The target was an acyl carrier protein from an unclassified Streptomyces.

Target sequence: MSVPATDRPTSTERTEHSVESLSSWLADRIALYLQRSPSEIVSTVPLAEYGLDSVAALSLCGDIEEDFDLVLEPTVAWDYPTVDALAGHLVEELRDVQSEAR

Starting antibody Fv, numbered sequentially along each chain: VH: EVQLLESGGGLVQPGGSLRLSCAASGFTSSNYRMNWVRQAPGKGLEWVSSINKNGENTYYADSLKGRFTISRDNSKNTLYLQMNSLRAEDTAVYYCARLDISYLDIWGQGTLVTVSS VL: QSVLTQPPSASGTPGQRVTISCTGTSSNSESLAIISWYQQLPGTAPKLLIYGNDKRPSGVPNRFSGSKSGTSASLAISGLRSEDFADYYCGTLDLSRKVFVFGGGTRLEIK

Modelled complex:
Amino acid sequence: MSVPATDRPTSTERTEHSVESLSSWLADRIALYLQRSPSEIVSTVPLAEYGLDSVAALSLCGDIEEDFDLVLEPTVAWDYPTVDALAGHLVEELRDVQSEAR
Amino acid sequence: EVQLLESGGGLVQPGGSLRLSCAASGFTSSNYRMNWVRQAPGKGLEWVSSINKNGENTYYADSLKGRFTISRDNSKNTLYLQMNSLRAEDTAVYYCARLDISYLDIWGQGTLVTVSS
Amino acid sequence: QSVLTQPPSASGTPGQRVTISCTGTSSNSESLAIISWYQQLPGTAPKLLIYGNDKRPSGVPNRFSGSKSGTSASLAISGLRSEDFADYYCGTLDLSRKVFVFGGGTRLEIK
């Protein structure tokens, strides 16, 4: 199966982020690590209830760093325990990085 | 270089209070989750508490909830532990430690707290 | 709270290899933790010895190595030296309980 180009990072898509778009991206990645369908990931349910472990959390942090140029640590799951909470945090981190670069 | 320096330990009576400080130097502490770890004489390491980068989220070992309060002042690069209602079993060396990703990579030298009548 | 079990002591003679185990509890549905190891020389603060199960920080000799399989982790020390007399602790994050957990520690004696 050929992979559509729409899943690849582009500069335009990478620079415009919302809680909704990051929540969708996060749900897809978490489902991949848990070997589940994205539809099984409810954005308001704590990630610990899905059994997200430190290995999966580190992998997710690596993907975030590659895709968004952010550094996150697995303990963000303590502070922002749902997909929605984490997405909200990522939006703030991306805005802070852009602000400081100016 | 990168250093953590605890202070504020001493002798205190049961039921008393004490505030520990940990001064960070050589790095910006607001970039890291910070922790307190204690060790009773002749015993192993016991994690006590953690605080996130901006100080808004705090976590404690179950046995210590309600008596100890972790805080930080990022403008001073300093971590605190307020200890109230102290008991003899709180006698320990208290270390501050920096969390990097998932491990405690930098430790202070510790400060001794002795709770005795 | 989570439990990491270590033997309370281990011993060896100079030049030997020893291993120190660290065993956690888990179920079939729980994911495995990432283990770090800490060395505490007599009268000193702990220091990071191994991170990410098997990685050494700068300055740690390669005779220290870590490994993990299932719910069990091992610290191996080859070419034992008298300066390896210390207490060794494993540690891990527990993300669901929002704590950091240490093992009980292993006192390594060099005979």
């Amino acid at each position: 199966m050929s992979v559509p180009a729409t899943d690849r990072p582009t500069s335009t898509e990478r620079t415009e982020h919302s809680v909704e778009s990051l929540s969708s991206w996060l749900a897809d990645r978490i489902a991949l690590y848990l070997q589940r369908s994205p539809s099984e990931i409810v954005s308001t349910v704590p990630l610990a209830e899905y059994g997200l472990d430190s290995v999966a959390a580190l992998s997710l942090c690596g993907d975030i760093e590659e895709d968004f140029d952010l550094v996150l640590e697995p303990t963000v799951a303590w502070d922002y325990p749902t997909v929605d909470a984490l997405a909200g945090h990522l939006v703030e981190e991306l805005r802070d990085v852009q602000s400081e670069a100016r | 270089e990168v250093q953590l320096l605890e202070s504020g330990g001493g002798l205190v009576q049961p039921g008393g209070s004490l505030r520990l400080s940990c001064a960070a130097s050589g790095f910006t502490s607001s970039n890291y989750r910070m922790n307190w770890v204690r060790q009773a004489p002749g015993k192993g390491l016991e994690w006590v508490s953690s605080i996130n980068k901006n100080g808004e989220n705090t976590y404690y070992a179950d046995s210590l909830k309600g008596r100890f309060t972790i805080s930080r002042d990022n403008s001073k690069n300093t971590l605190y532990l307020q200890m109230n209602s102290l008991r003899a079993e709180d006698t320990a060396v208290y270390y501050c430690a920096r969390l990097d990703i998932s491990y405690l990579d930098i430790w202070g030298q510790g400060t001794l707290v002795t709770v005795s009548s | 709270q989570s439990v990491l079990t270590q033997p309370p002591s281990a011993s060896g003679t100079p030049g030997q290899r020893v291993t120190i185990s660290c065993t956690g509890t888990s179920s079939n549905s729980e994911s495995l933790a990432i283990i770090s190891w800490y060395q505490q020389l007599p009268g000193t603060a702990p220091k990071l010895l191994i991170y990410g199960n098997d990685k050494r920080p700068s300055g740690v000799p390669n005779r220290f190595s870590g490994s993990k399989s299932g719910t069990s982790a091992s610290l191996a020390i080859s070419g034992l030296r008298s300066e390896d007399f210390a207490d060794y602790y494993c540690g891990t994050l527990d993300l669901s309980r929002k704590v950091f957990v240490f093992g009980g520690g292993t006192r390594l004696e060099i005979k």

All structures and binding outcomes here were computational predictions, and none was measured.

The first round combined light-chain L93->Y and D94->Y. L93 lay against the target's T75 and W78, while D94 only grazed W78. The prediction: a much worse binder. No reliable bound structure emerged, perhaps because neighbouring tyrosines were too bulky for this part of CDR-L3, and the starting design remained the parent sequence.

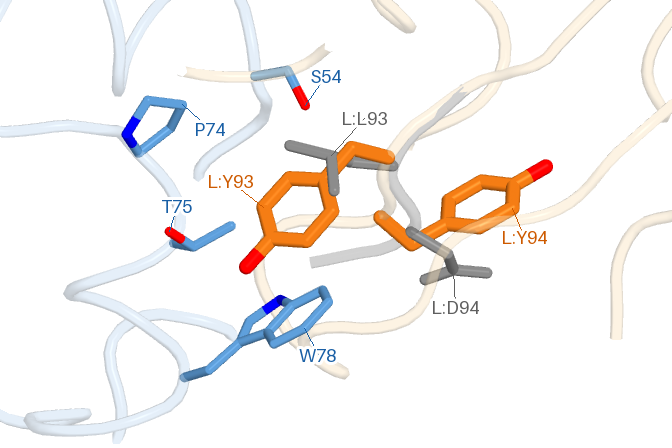
Light-chain L93->Y and D94->Y overlaid on the parent pose near target S54, P74, T75 and W78, with old side chains gray, new ones orange and target residues blue. Each close-up shows one of several predicted models, with close polar atoms joined by dashes; the text follows the consensus of the predictions, so the two can differ.

Round 2 paired light-chain L93->Y with heavy-chain S50->D, at a serine that just brushed the target's W78. The pair was predicted to hurt binding and was dropped. Y93 added contact with target P74 and D50 settled against W78, but heavy-chain R33 lost its contact with that ring and its hydrogen bond to the T75 backbone. Crowding around W78 may have displaced the arginine, though either change could have been responsible.

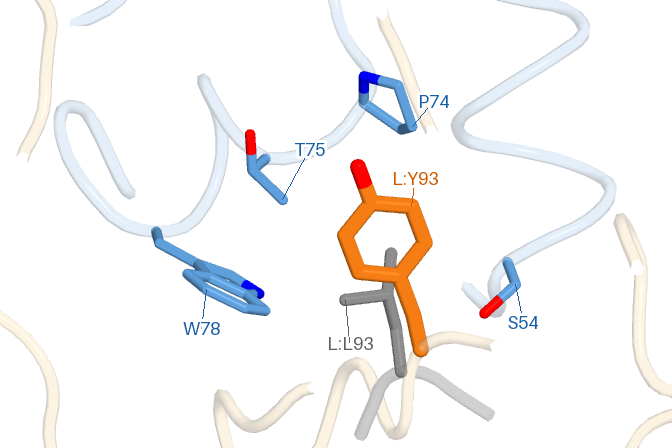
Light-chain L93->Y beside target S54, P74, T75 and W78.

Next came light-chain S31->K and L95->N. S31 sat at the edge of the target's D53, while L95 contacted S54, P74 and W78 and made a backbone hydrogen bond to W78. This variant was expected to bind far less tightly than the parent sequence. It had no dependable pose and was discarded. Putting a polar amide against proline and tryptophan rings was a plausible cost, but the lysine's part could not be separated out.

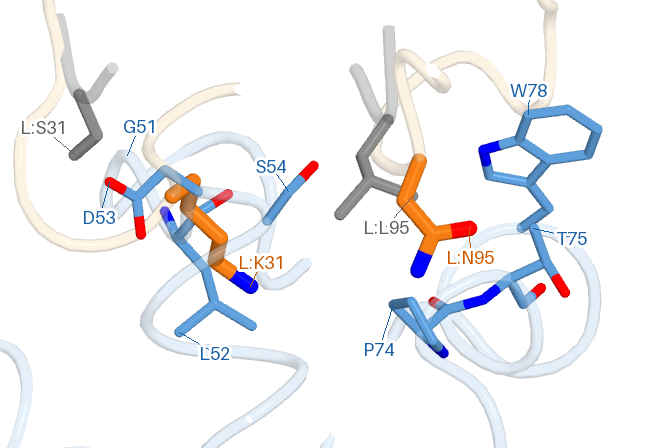
Light-chain L95->N and S31->K overlaid on the parent pose, with target G51 to S54, P74, T75 and W78.

Round 4 made light-chain S96->A, where the serine barely reached the target's A48. In the model, the variant associated about as readily as the parent sequence, which stayed in place. Alanine kept the same glancing contact, so the hydroxyl seemed dispensable. Elsewhere, heavy-chain I101 let go of target E73 and heavy-chain R33 lost its bond to the T75 backbone, at no evident cost.

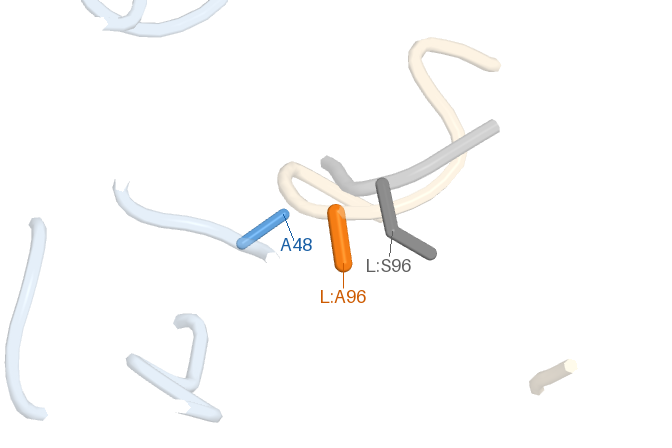
Light-chain S96->A next to target A48.

Round 5 tried heavy-chain R33->K. The arginine formed a salt bridge with the target's D79, hydrogen-bonded to the side chain and backbone of T75, and rested on T75 and W78. Modeling suggested that the binder lost much of its affinity. No credible complex was found, and arginine stayed. Positive charge alone was apparently insufficient: lysine lacks the flat guanidinium group that can donate hydrogen bonds in several directions while lying against a ring.

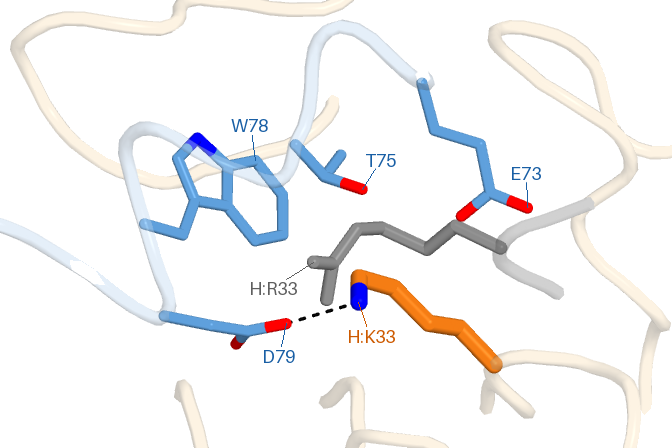
Heavy-chain R33->K with target E73, T75, W78 and D79.

Round 6 combined heavy-chain L99->Y with light-chain K98->Y. L99 skirted the target's E73 and T75, and K98 lay along W78. The predicted effect was far weaker binding, and neither change was kept. With no trustworthy pose to inspect, I could only suspect that one or both rings were too large for their positions.

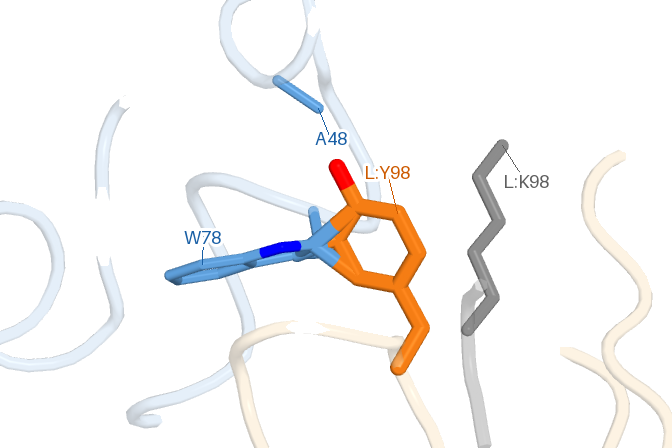
Light-chain K98->Y near target A48 and W78.

Heavy-chain L99->N then altered that same leucine on the fringe of target E73 and T75. The prediction: a worse binder, so leucine stayed. Asparagine made no lasting target contact, and the pose shifted. Heavy-chain R33 gained a salt bridge to target E73 but lost W78 and the T75 backbone, and heavy-chain N52 lost its hydrogen bond to D79. The leucine probably helped position its neighbours more than it gripped the target.

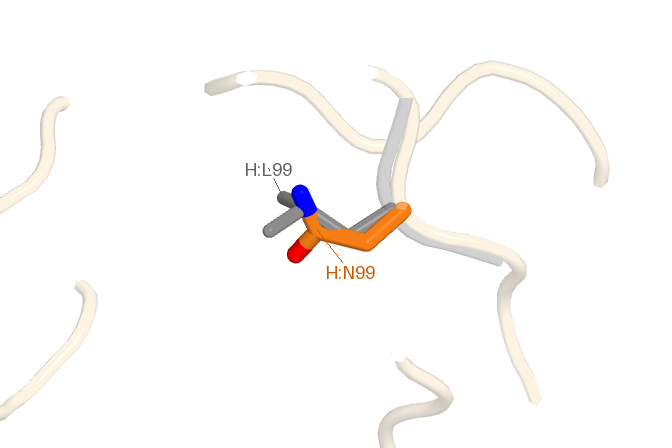
Heavy-chain L99->N with the old binder overlaid on the new pose and no target residue close enough to draw.

Round 8 brought heavy-chain R33->M, again replacing the arginine that linked target T75, W78 and D79. It was predicted to hurt binding badly and was rejected. The model could not place the antibody with any certainty. Methionine offers a long, greasy side chain, but presumably that could not replace the salt bridge and hydrogen bonds.

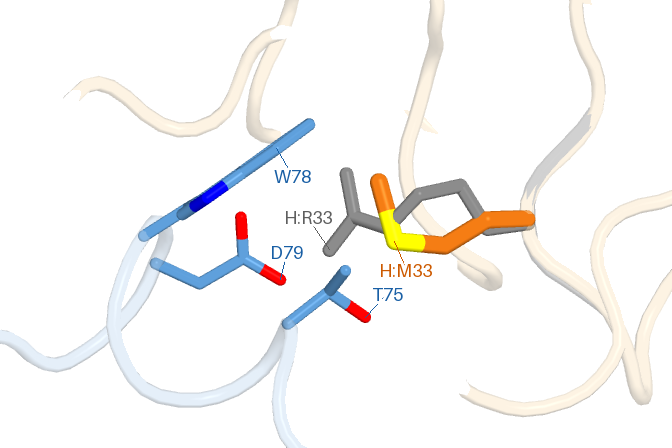
Heavy-chain R33->M overlaid on the parent pose beside target T75, W78 and D79.

Heavy-chain R33->G removed the side chain serving target T75, W78 and D79 altogether. This variant was expected to bind much less tightly than the parent sequence. It too lacked a convincing pose and was set aside. Glycine creates room, so the trouble with replacing R33 looked like lost interactions more than a clash.

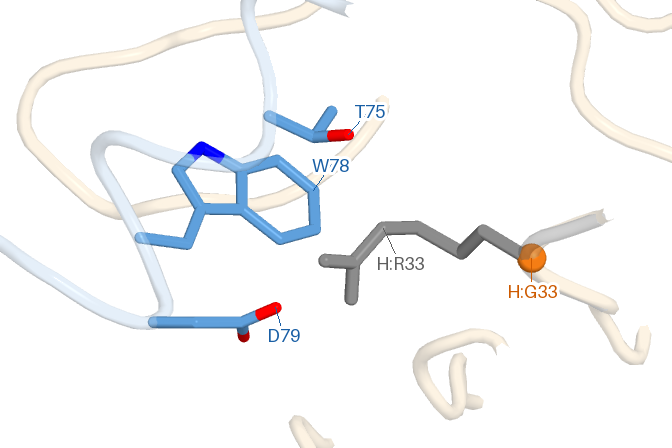
Heavy-chain R33->G overlaid on the parent pose beside target T75, W78 and D79.

Round 10 joined heavy-chain N52->H to light-chain D94->P. N52 touched and hydrogen-bonded to the target's D79, and D94 was marginally in contact with W78. The modelled variant associated far less readily than the parent sequence and was abandoned. No clear binding mode remained. Histidine might have fitted poorly beside D79, or proline might have distorted CDR-L3.

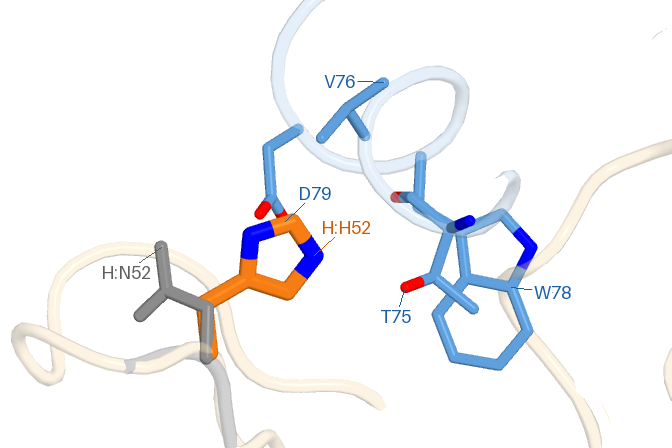
Heavy-chain N52->H overlaid on the parent pose near target T75, V76, W78 and D79.

Round 11 made light-chain V99->S, at a valine that only skimmed the target's W78. Modeling suggested that the binder gained affinity, and the variant became the parent sequence. Serine skimmed W78 much as valine had, while heavy-chain I101 lost its contact and backbone hydrogen bond with target E73. These contacts did not explain the gain.

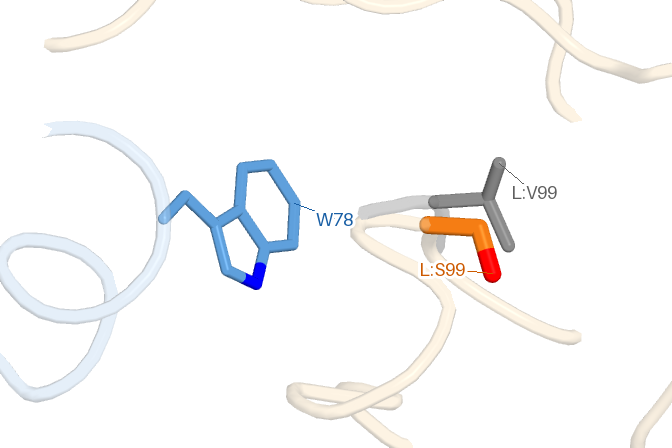
Light-chain V99->S near target W78.

On that background came heavy-chain S50->G and light-chain S96->L, at serines lightly touching the target's W78 and A48, respectively. The expected effect was weaker binding, and both serines stayed. L96 pressed against A48, and light-chain L95 gained backbone hydrogen bonds to target S54 and W78. However, G50 had no stable contact, and heavy-chain R33 came away from W78. As in rounds 2 and 7, new contacts did not seem to make up for disturbing that arginine.

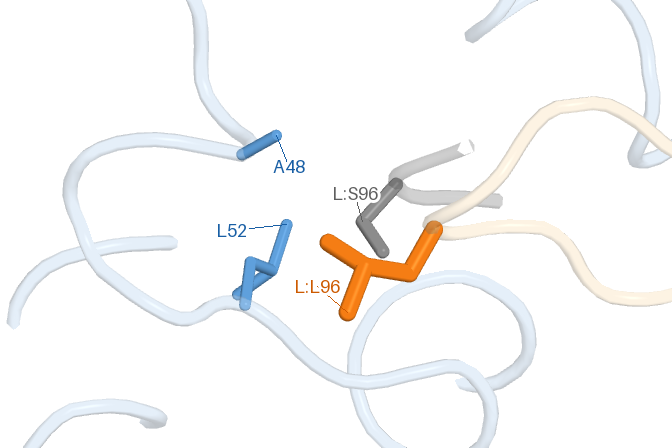
Light-chain S96->L beside target A48 and L52.

Round 13 coupled heavy-chain R33->S with light-chain A33->K. The arginine held target T75, W78 and D79, while the alanine grazed S54 and V55. The prediction: a far worse binder, with no settled pose, and the pair was discarded. Given the earlier replacements, losing the arginine was probably enough, so little could be learned about the lysine.

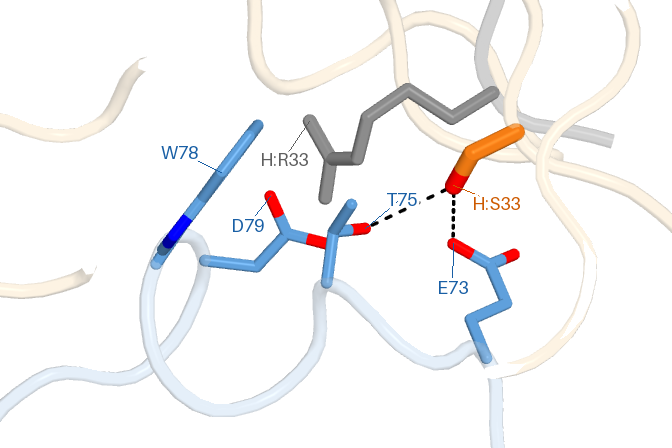
Heavy-chain R33->S with target E73, T75, W78 and D79.

Round 14 took up light-chain A33->Y and L95->F. A33 bordered the target's S54 and V55, and L95 rested on S54, P74 and W78. The pair was predicted to leave binding about the same and was not carried forward. Y33 only brushed S54, whereas F95 kept the leucine's partners and added L52, D53 and A57. There seemed to be room for a larger hydrophobe at 95, but in this pairing the broader contact bought nothing.

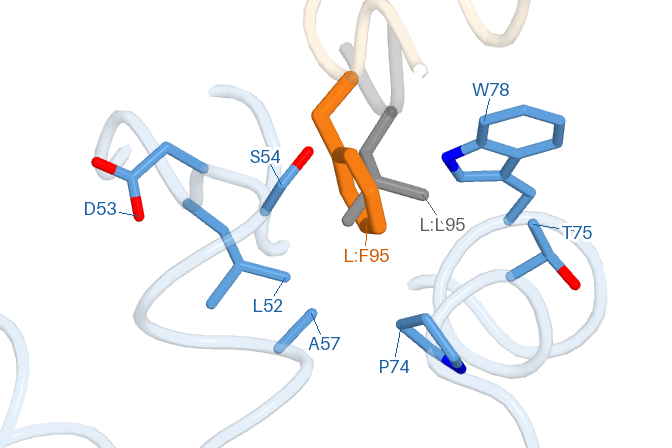
Light-chain L95->F among target L52, D53, S54, A57, P74, T75 and W78.

Round 15 combined heavy-chain N57->F with light-chain S96->A. N57 lay against the target's D79, and S96 barely met A48. The variant was expected to bind more tightly than the parent sequence, and replaced it. F57 covered both D79 and Y80, A96 still grazed A48, and light-chain K98 gained a hydrogen bond to the W78 backbone. Heavy-chain N52 left D79, and heavy-chain R33 lost its bond to the T75 backbone. Since S96->A alone had been neutral on an earlier parent, the phenylalanine was the likelier contributor, perhaps by burying more nonpolar surface.

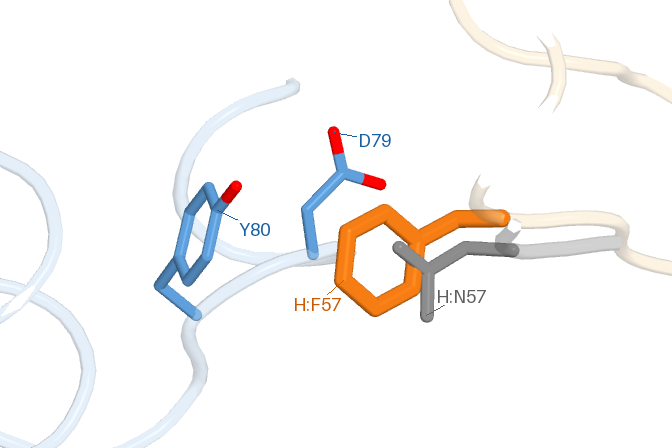
Heavy-chain N57->F beside target D79 and Y80.

Light-chain A33->G and D94->S followed. A33 lightly touched the target's S54 and V55, and D94 by now made a backbone hydrogen bond to W78. The modelled variant associated more readily and became the new parent sequence. S94 preserved that bond, and G33 also grazed D53. Light-chain S31 gained a hydrogen bond to D53, light-chain L93 reached S54 and heavy-chain S50 closed onto W78, although light-chain L95 lost that ring. Trimming the alanine may have allowed a closer approach, and removing a negative charge may have suited this acidic target, but neither change was tested alone.

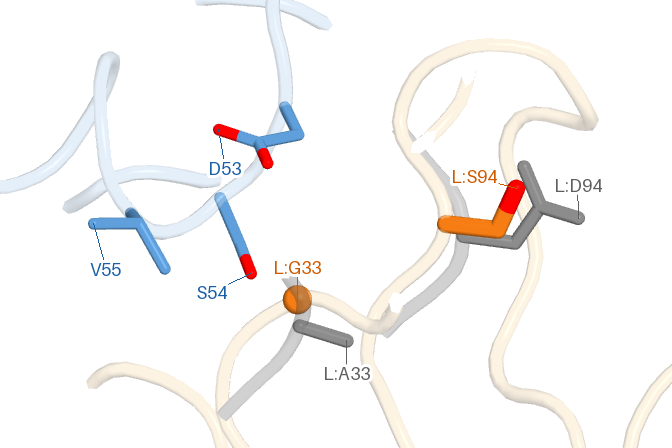
Light-chain A33->G and D94->S with target D53, S54 and V55.

Round 17 made light-chain S94->G, at the serine whose backbone bonded to the target's W78. Modeling suggested a large loss of affinity, with no well-defined complex, so serine stayed. Glycine can make the same backbone bond, so I suspected that its flexibility unsettled CDR-L3. The earlier tyrosine and proline variants, though paired with other changes, were also consistent with a position sensitive to loop shape.

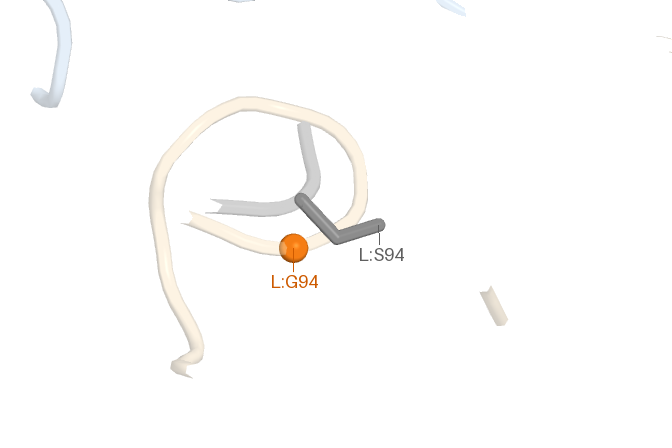
Light-chain S94->G overlaid on the parent pose, with no target residue close enough to draw.

Round 18 tried heavy-chain F57->L, where the ring lay over the target's D79 and Y80. Binding was predicted to be neither stronger nor weaker, and the parent sequence kept phenylalanine. Leucine touched D79 but not Y80. This suggested that a sizeable nonpolar side chain mattered more than aromaticity or the Y80 contact itself.

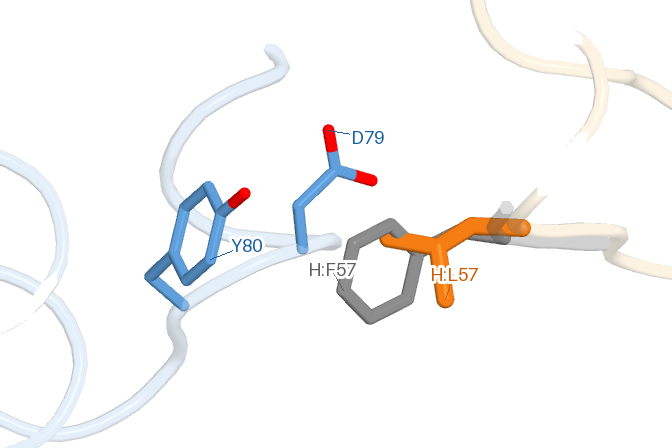
Heavy-chain F57->L beside target D79 and Y80.

The best design was the one from round 16, predicted to bind far better than the start and with a confidently modelled interface. It carried heavy-chain N57->F and light-chain A33->G, D94->S, S96->A and V99->S.

Final sequence: VH: EVQLLESGGGLVQPGGSLRLSCAASGFTSSNYRMNWVRQAPGKGLEWVSSINKNGEFTYYADSLKGRFTISRDNSKNTLYLQMNSLRAEDTAVYYCARLDISYLDIWGQGTLVTVSS VL: QSVLTQPPSASGTPGQRVTISCTGTSSNSESLGIISWYQQLPGTAPKLLIYGNDKRPSGVPNRFSGSKSGTSASLAISGLRSEDFADYYCGTLSLARKSFVFGGGTRLEIK

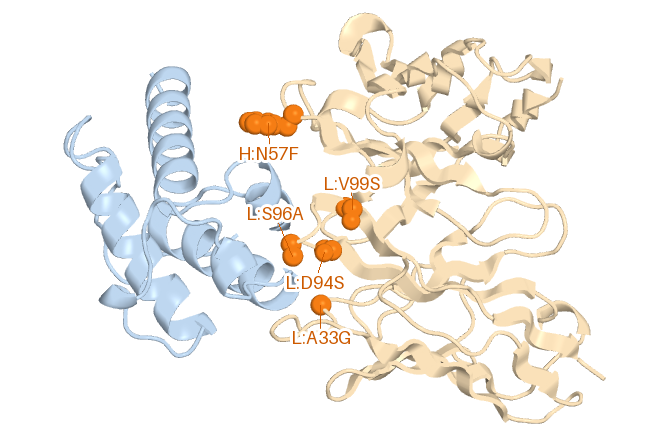
The whole final complex, with the target pale blue, the binder pale orange and side chains differing from the start as orange spheres.

Taken together, the predictions favored a binder built around the target's T75, W78 and D79. Heavy-chain position 33 needed arginine to engage them together, accompanied by heavy-chain Y59, never varied, which hydrogen-bonded to D79 and the W78 backbone. Heavy-chain S50 and light-chain L93, S94 and K98 completed the surroundings of W78, and phenylalanine or leucine suited heavy-chain 57 beside D79.

Across the target's L52 to L58 and P74, the models favored hydrophobic side chains: light-chain I34, L93 and L95, and heavy-chain I101, with light-chain S31 supplying a hydrogen bond to D53. Small residues suited light-chain 33, 96 and 99, and leucine was best retained at heavy-chain 99. The predictions argued against replacing heavy-chain R33 or pulling it off W78, against glycine at light-chain 94 and, less certainly because those changes came in pairs, against crowding W78 with tyrosines or making light-chain 95 polar.